# Redesigning a minibinder for a GAF domain-containing protein

The starting design was a 76-residue helical minibinder with no well-defined placement on its target, a GAF domain-containing protein from Micrococcales. All structures and binding changes described here are computational predictions, not laboratory observations.

Target sequence: MTGPEVHEENVRVELSAAAERMLAGVCGAAIRSLGATLVTVSLWRPEQHDLVRIASNLPAVYRVGGISSGLGADWVRQCVIDQVSFIAEDEAAVTSDAFEHHDVLAALNLGAAINAVIARNGVFYGCLNVLGPAGSFTEAQLIEADALAARLIDTLAGL

Starting binder: MKIEDLLKYYLKQYERMGKKVRTTLRLFGEKIEKVIKENGEITEREFKDYMDIVFRRIKEFPRKFVEKILNFIKNN

A model of the two together, with the target as the first chain:
């Protein structure tokens, strides 16, 4: 699940120009092909057991360097351990872990989410996260999101 | 053997199975065909990454079909 943003210090993840271009390209493709309102990419930090946002199409609201910690146990089991992408088709599945701000989600009309796992050979690297209005994402969108996430495997593995 | 022929072979094997299995495999096949049409090819690494996603989502594939796909990936 897209983890809520915790109020913490900024974390700087060094990104090459090539990594920045790949992240921007995939985020742009997700907006166009999935009709997503919000697209972020999260990098898994195994020692800290948290996610660092390394790309965002709405950085004024979901800033690069923001940390999601205190992840739900069920989400970790599904996405990190089992490496199965998560889909929430309605607002209830999105808001229980809302990023401290119900009004932000409501203001952006975010009622559906996909966390597309970025992983290879049993190693979890992070997620491509897409959010949109309720009803935006079904099986077809989950498959498209998984395909987009796969384009980021090398980029995240190289960090 | 071409990767798309292998995928079509496995779609035929699963036609009689549950609707979700057939739908997921069909949608991934269509995505792979679109990538090949747009890029002229799909790399072995891309195919393996897509099949890894499929196997993580559809854990109830018959074991012998899973093994055949993994052996194809390993040997190609």
């Amino acid at each position: 699940m897209t983890g809520p943003e915790v109020h913490e210090e900024n974390v700087r993840v060094e990104l090459s120009a090539a990594a920045e271009r790949m992240l921007a390209g995939v985020c742009g493709a997700a907006i166009r092909s999935l009709g997503a309102t919000l697209v972020t990419v999260s990098l898994w930090r195994p020692e800290q057991h948290d996610l660092v946002r390394i790309a965002s199409n709405l950085p004024a609201v979901y800033r690069v360097g923001g940390i999601s910690s205190g992840l739900g146990a069920d989400w970790v089991r599904q996405c990190v351990i089992d490496q199965v992408s998560f889909i929430a088709e309605d607002e209830a599945a999105v808001t229980s872990d809302a990023f401290e701000h119900h009004d932000v989600l409501a203001a952006l009309n975010l009622g559906a989410a996909i966390n597309a796992v970025i992983a290879r050979n049993g190693v979890f690297y992070g997620c491509l996260n897409v959010l949109g209005p309720a009803g935006s994402f079904t099986e077809a969108q989950l498959i498209e999101a998984d395909a987009l996430a796969a384009r980021l495997i090398d980029t995240l593995a190289g960090l | 053997m071409k990767i798309e022929d292998l995928l079509k072979y496995y779609l035929k094997q699963y036609e009689r199975m549950g609707k979700k299995v057939r739908t997921t495999l069909r949608l991934f096949g269509e995505k792979i065909e679109k990538v090949i049409k747009e890029n002229g090819e799909i790399t072995e690494r891309e195919f393996k990454d897509y099949m890894d996603i499929v196997f993580r989502r559809i854990k109830e594939f018959p074991r012998k079909f899973v093994e055949k796909i993994l052996n194809f990936i390993k040997n190609n």

A script chose the changes, each time modifying the best design so far. Every change refers to a binder position.

## Design 1

With R57->K and E60->Y, both in helix 2, predicted affinity fell. The first kept a positive charge and the second replaced an acid with an aromatic ring. Neither this design nor its parent had a reliable pose, so contacts could not explain the result.

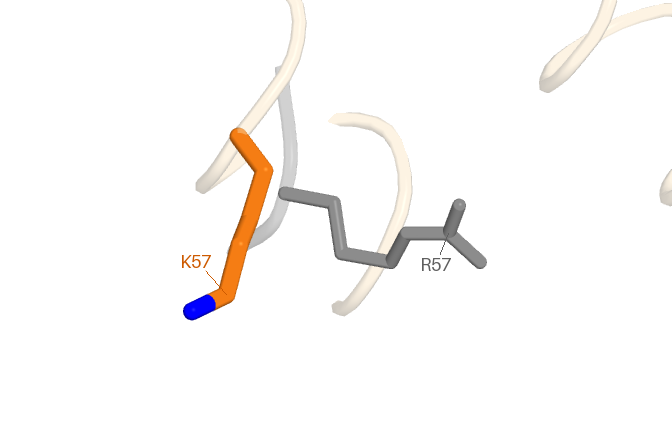
R57->K with the old binder laid onto the new pose, old side chain gray and new orange; target residues would be blue, but none is close enough to draw. Dashes in these pictures mark polar contacts in a single prediction; a bond that most other predictions lack is treated as absent in the text.

## Design 2

D49->E and R57->K were predicted to impair binding. Both helix 2 changes preserved charge while altering side-chain shape. The binder still had no settled position from which to read a cause.

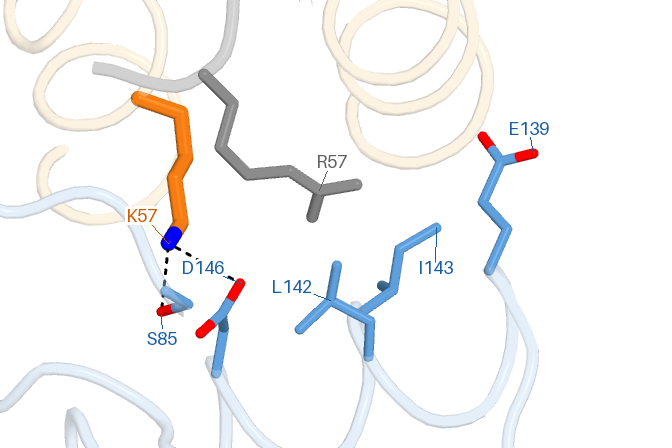
R57->K, with target residues E139, L142, I143 and D146.

## Design 3

L27->F, K31->A and K34->Y in helix 1, together with I53->L in helix 2, lowered predicted affinity. Removing lysines and adding rings made the surface more hydrophobic, but no definite interface emerged, and the starting design was kept.

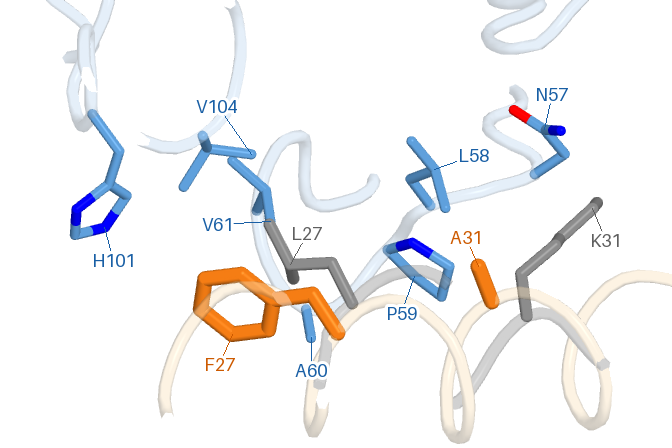
L27->F and K31->A, old binder laid onto the new pose, with target residues including L58, P59, V61 and H101.

## Design 4

This design combined F28->L and K31->R in helix 1 with R56->Q and K59->R in helix 2, and predicted affinity fell. Its placement remained uncertain, leaving no structural explanation.

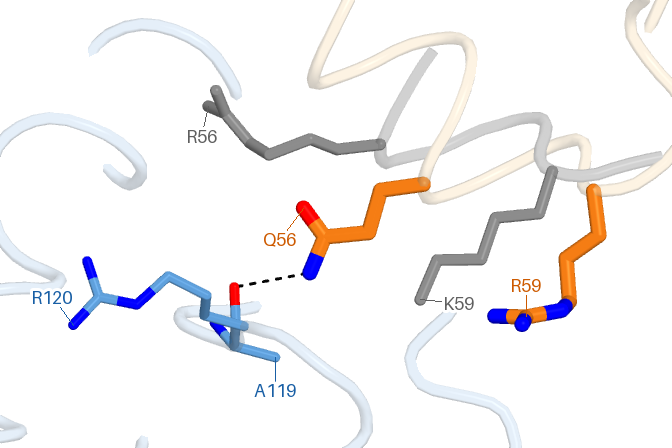
R56->Q and K59->R, old binder laid onto the new pose, with target residues A119 and R120.

## Design 5

F28->M, K31->V, R57->K and E60->Y were predicted to improve binding, and all were carried forward. A defined pose appeared. In helix 1, M28 rested against target I143, and V31 grazed target I143 and A147. In helix 2, K57 lay against target I143 and formed a salt bridge with target E139, while Y60 made no persistent contact.

Design 1 had the same helix 2 changes, so the difference came from adding M28 and V31, though their separate roles were unresolved. Flexible methionine and small, uncharged valine plausibly suited this nonpolar patch better than phenylalanine and lysine.

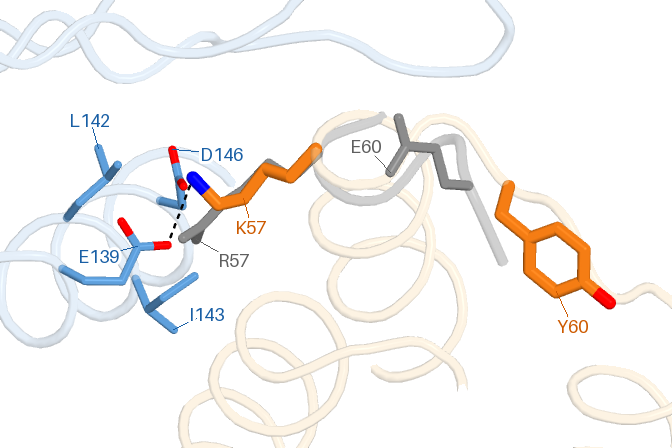
R57->K and E60->Y, with target residues E139, L142, I143 and D146.

## Design 6

After R45->E and D49->E in helix 2, predicted affinity fell sharply, and the pose became uncertain. Binder R45 had paired with target D154 while lying against the similarly charged target R120. Binder D49 had bridged to that arginine and contacted target I153. Reversing one charge and lengthening the neighboring acid could have disturbed this network, but their effects could not be separated.

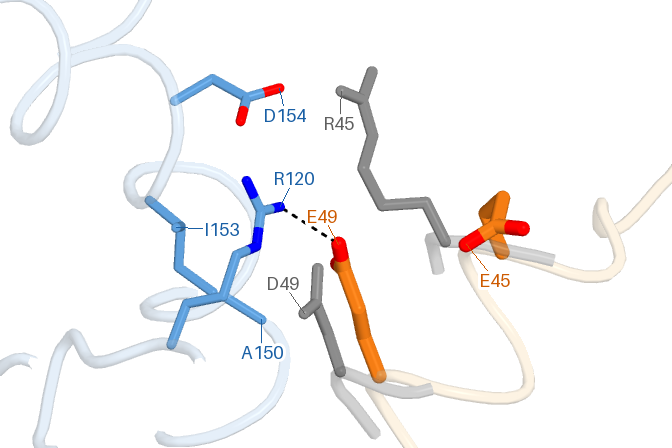
D49->E and R45->E, with target residues R120, A150, I153 and D154.

## Design 7

M28->I and R56->K were predicted to impair binding severely, leaving no dependable pose. Binder M28 had leaned on target I143, and R56 had hydrogen-bonded to the backbone of target loop residue Q83. Isoleucine branches near the backbone, and lysine lacks arginine's reach and broad hydrogen-bonding group, so either seemingly mild substitution may have spoiled the fit.

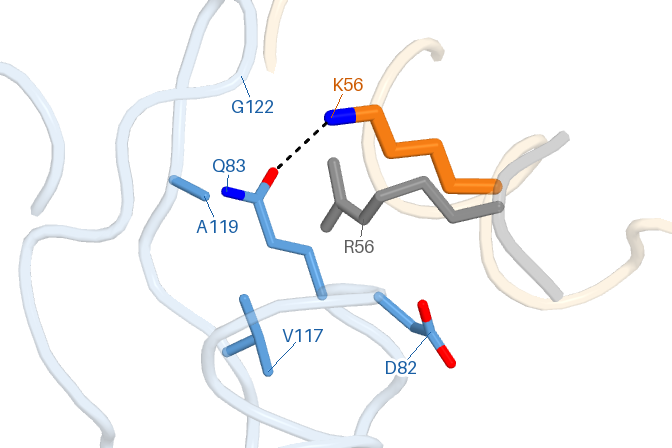
R56->K, with target residues including D82, Q83 and V117.

## Design 8

L27->E and R45->G brought a large fall in predicted affinity, and the binder lost its defined position. L27 had nestled against target E139, A140 and I143, so glutamate would have put a negative charge beside another acid and a nonpolar patch. Glycine removed the side chain that paired with target D154 and may also have loosened helix 2.

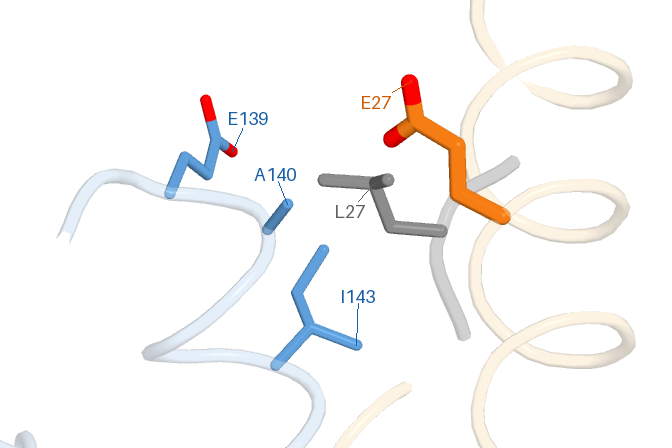
L27->E, with target residues E139, A140 and I143.

## Design 9

With M28->Y, D49->Q, Y50->W and I53->R, predicted affinity dropped steeply and no clear pose survived. Binder Y50 had covered target A147 and A150, with I53 against target D146 and M28 against target I143. Larger side chains may have crowded this helical face, while glutamine gave up the charge that D49 had offered target R120.

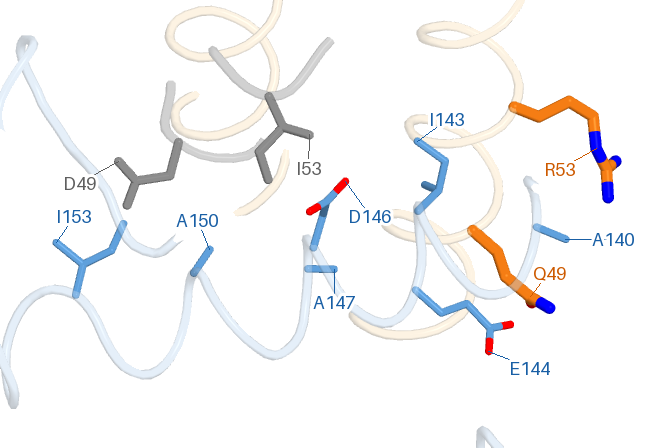
I53->R and D49->Q, laid onto the earlier design's pose, with target residues including I143, D146, A150 and I153.

## Design 10

L27->A, M28->Q, R45->Q and D49->N were predicted to impair binding greatly. The helix 1 changes reduced the hydrophobic surface facing target I143, and the helix 2 changes neutralized the partners of target D154 and R120. Weakening both regions at once may explain why the placement became unreliable.

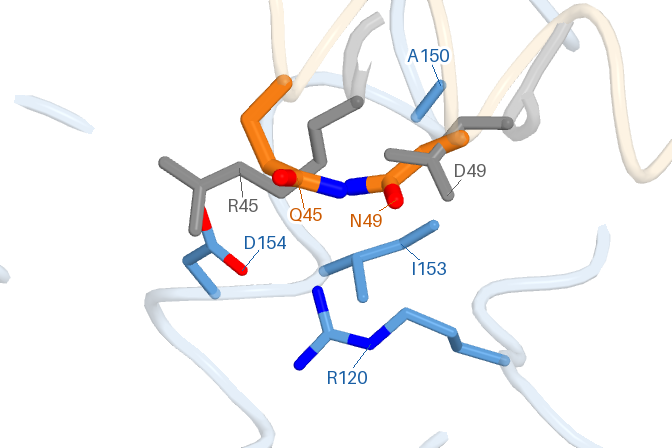
D49->N and R45->Q, with target residues R120, A150, I153 and D154.

## Design 11

For D49->W and K59->R, predicted affinity fell a long way, and the pose was again unresolved. Tryptophan was bulky and could not replace D49's salt bridge to target R120. Binder K59 had paired with target D82, which arginine could in principle also do, making tryptophan the likelier but unproven cause.

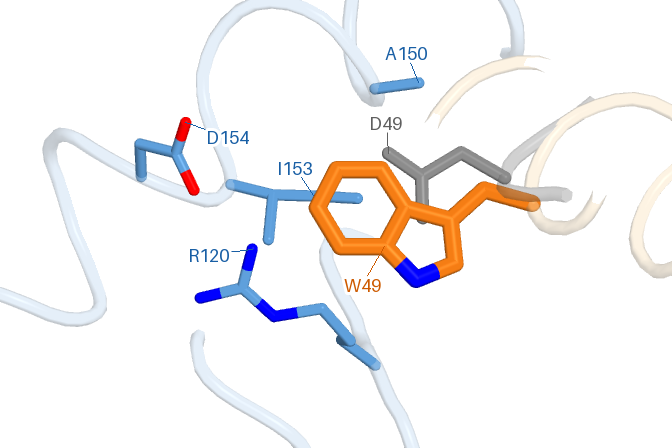
D49->W, with target residues R120, A150, I153 and D154.

## Design 12

L27->F, R45->A, I53->M and K57->E lowered predicted affinity substantially, with no settled pose. Binder K57 had paired with target E139, so glutamate there probably faced repulsion. Alanine also gave up the bridge to target D154, and the other changes reshaped side chains lying against target I143 and D146. Design 5 remained the best design so far.

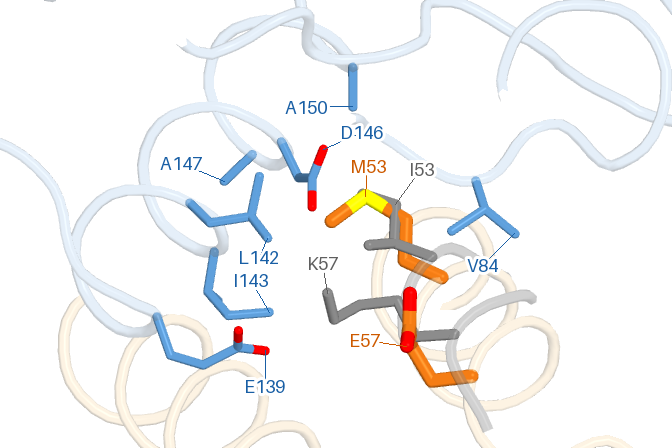
K57->E and I53->M, laid onto the earlier design's pose, with target residues including E139, I143 and D146.

## Design 13

With G18->Q in helix 1 and R45->E in helix 2, predicted affinity rose sharply, and both changes were kept. E45 formed a salt bridge with target R120, but now lay near the like charge of target D154. Neither G18 nor Q18 held any lasting contact, although glutamine may have steadied the helix.

Elsewhere, binder Y60 gained a hydrogen bond to target Q78 and settled against target Q78 and D82. Binder K57 now paired with target D146, and R63 with target D82. The gain therefore could not be assigned to E45 alone. Design 6 had also carried E45, suggesting that either D49->E had been costly there or Q18 mattered here.

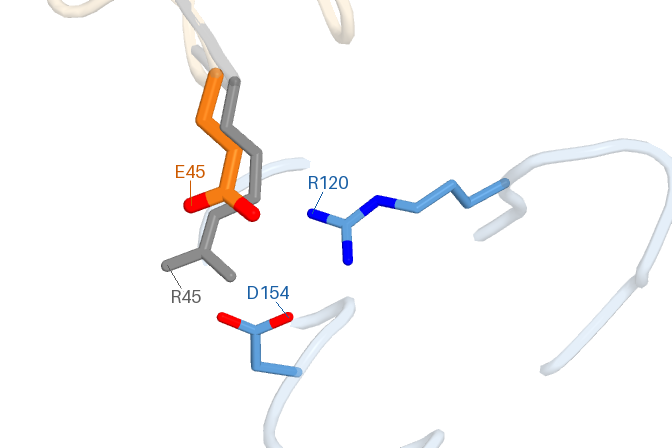
R45->E, with target residues R120 and D154.

## Design 14

K57->L and Y60->V were predicted to impair binding heavily. Leucine lost the salt bridge to target D146 and only brushed the nearby surface. Valine still met target V84 but lost tyrosine's hydrogen bond to target Q78 and its coverage of target Q78 and D82. Purely hydrophobic side chains seemed poorly matched to this partly polar site.

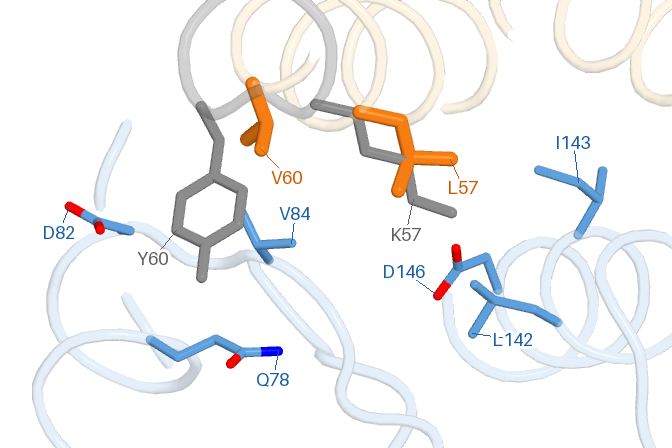
Y60->V and K57->L, with target residues Q78, D82, V84, I143 and D146.

## Design 15

E30->K, V31->K, K57->R and Y60->E produced a steep fall in predicted affinity. Binder position 30 stayed out of steady contact, K31 gained a salt bridge to target E144, and R57 kept the pairing with target D146. E60, however, only skimmed target V84 and lost the contacts with target Q78 and D82. Replacing the ring with an acid near target D82 was the most visible liability, though it was not isolated.

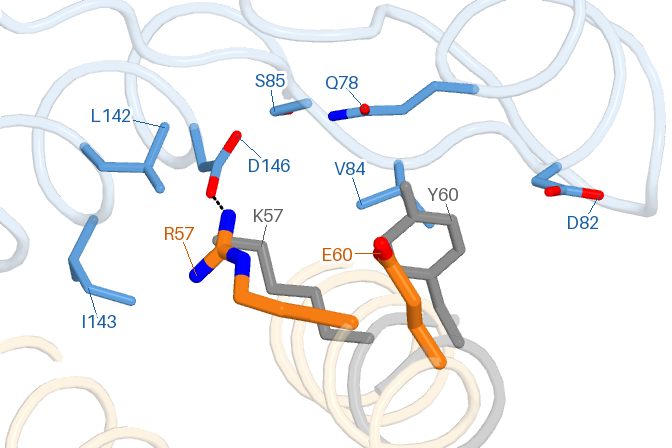
K57->R and Y60->E, with target residues including Q78, D82, V84 and D146.

## Design 16

E45->K and R63->W left predicted affinity about unchanged, and neither was kept. K45 paired with target D154 and sat near the like charge of target R120, mirroring glutamate's arrangement. W63 lost arginine's bridge to target D82, while binder T23 gained contact with target E139. Unless these effects offset one another, position 45 accepted either charge and R63 was dispensable, further reason not to credit design 13 to charge reversal alone.

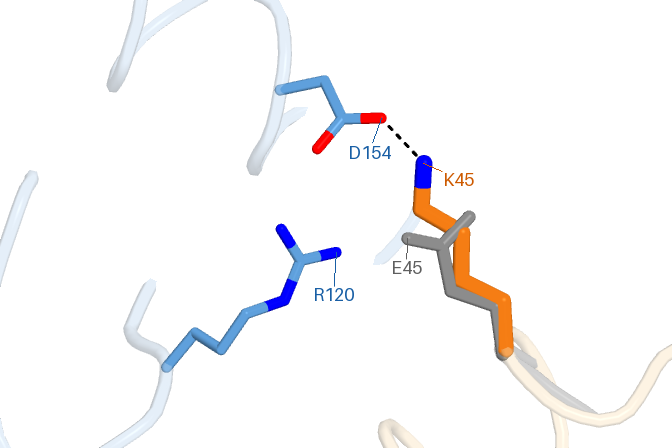
E45->K, with target residues R120 and D154.

## Design 17

D49->N and R56->I were predicted to impair binding by a wide margin. Asparagine, similar in size to aspartate but neutral, lost the salt bridge to target R120 and only grazed target I153. Isoleucine stayed against target Q83 but lost the hydrogen bond to its backbone. A new contact between binder T23 and target E139 apparently did not compensate for these polar losses.

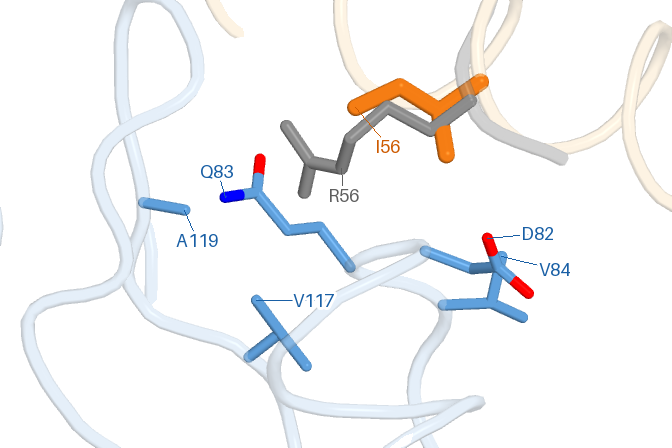
R56->I, with target residues including D82, Q83 and V84.

## What this target wants from a binder

Design 13 was the best overall, with a well-defined modelled interface and much higher predicted affinity than the start. It carried G18->Q, F28->M, K31->V, R45->E, R57->K and E60->Y.

Final binder: MKIEDLLKYYLKQYERMQKKVRTTLRLMGEVIEKVIKENGEITEEEFKDYMDIVFRKIKYFPRKFVEKILNFIKNN

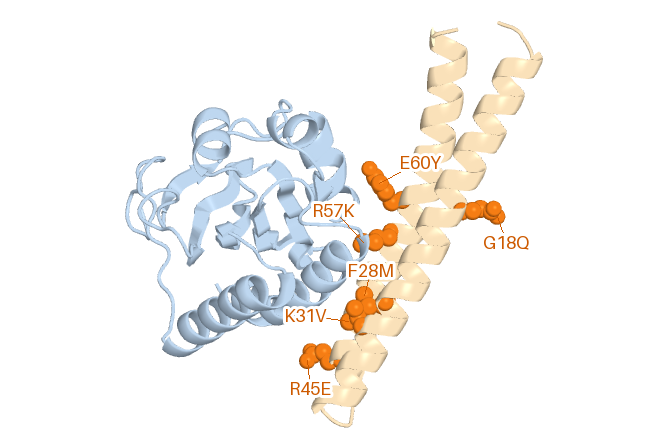
The final complex, target pale blue and binder pale orange, with side chains that differ from the start as orange spheres.

The predictions favored a hydrophobic center bordered by specific polar contacts, although changes always came in groups, so each preference is an inference. In binder helix 1, they favored nonpolar L27 and M28 against target I143, small V31 nearby, and K34 paired with target E144. In helix 2, Y50 covered target A147 and I53 lay against target D146.

Around that center, the predictions favored a short acid at binder position 49 for target R120, arginine at 56 for the backbone of target Q83, a positive charge at 57 for target D146, and tyrosine at 60 for target Q78, D82 and V84. Position 45 appeared to take either charge, and R63's bridge to target D82 seemed less important.

The predictions argued against polar or bulkier replacements in the center, an acid at binder position 57, and giving up the ring at 60. Even conservative substitutions deserve caution, since every design that altered binder D49 or R56 was predicted to bind more weakly than its parent.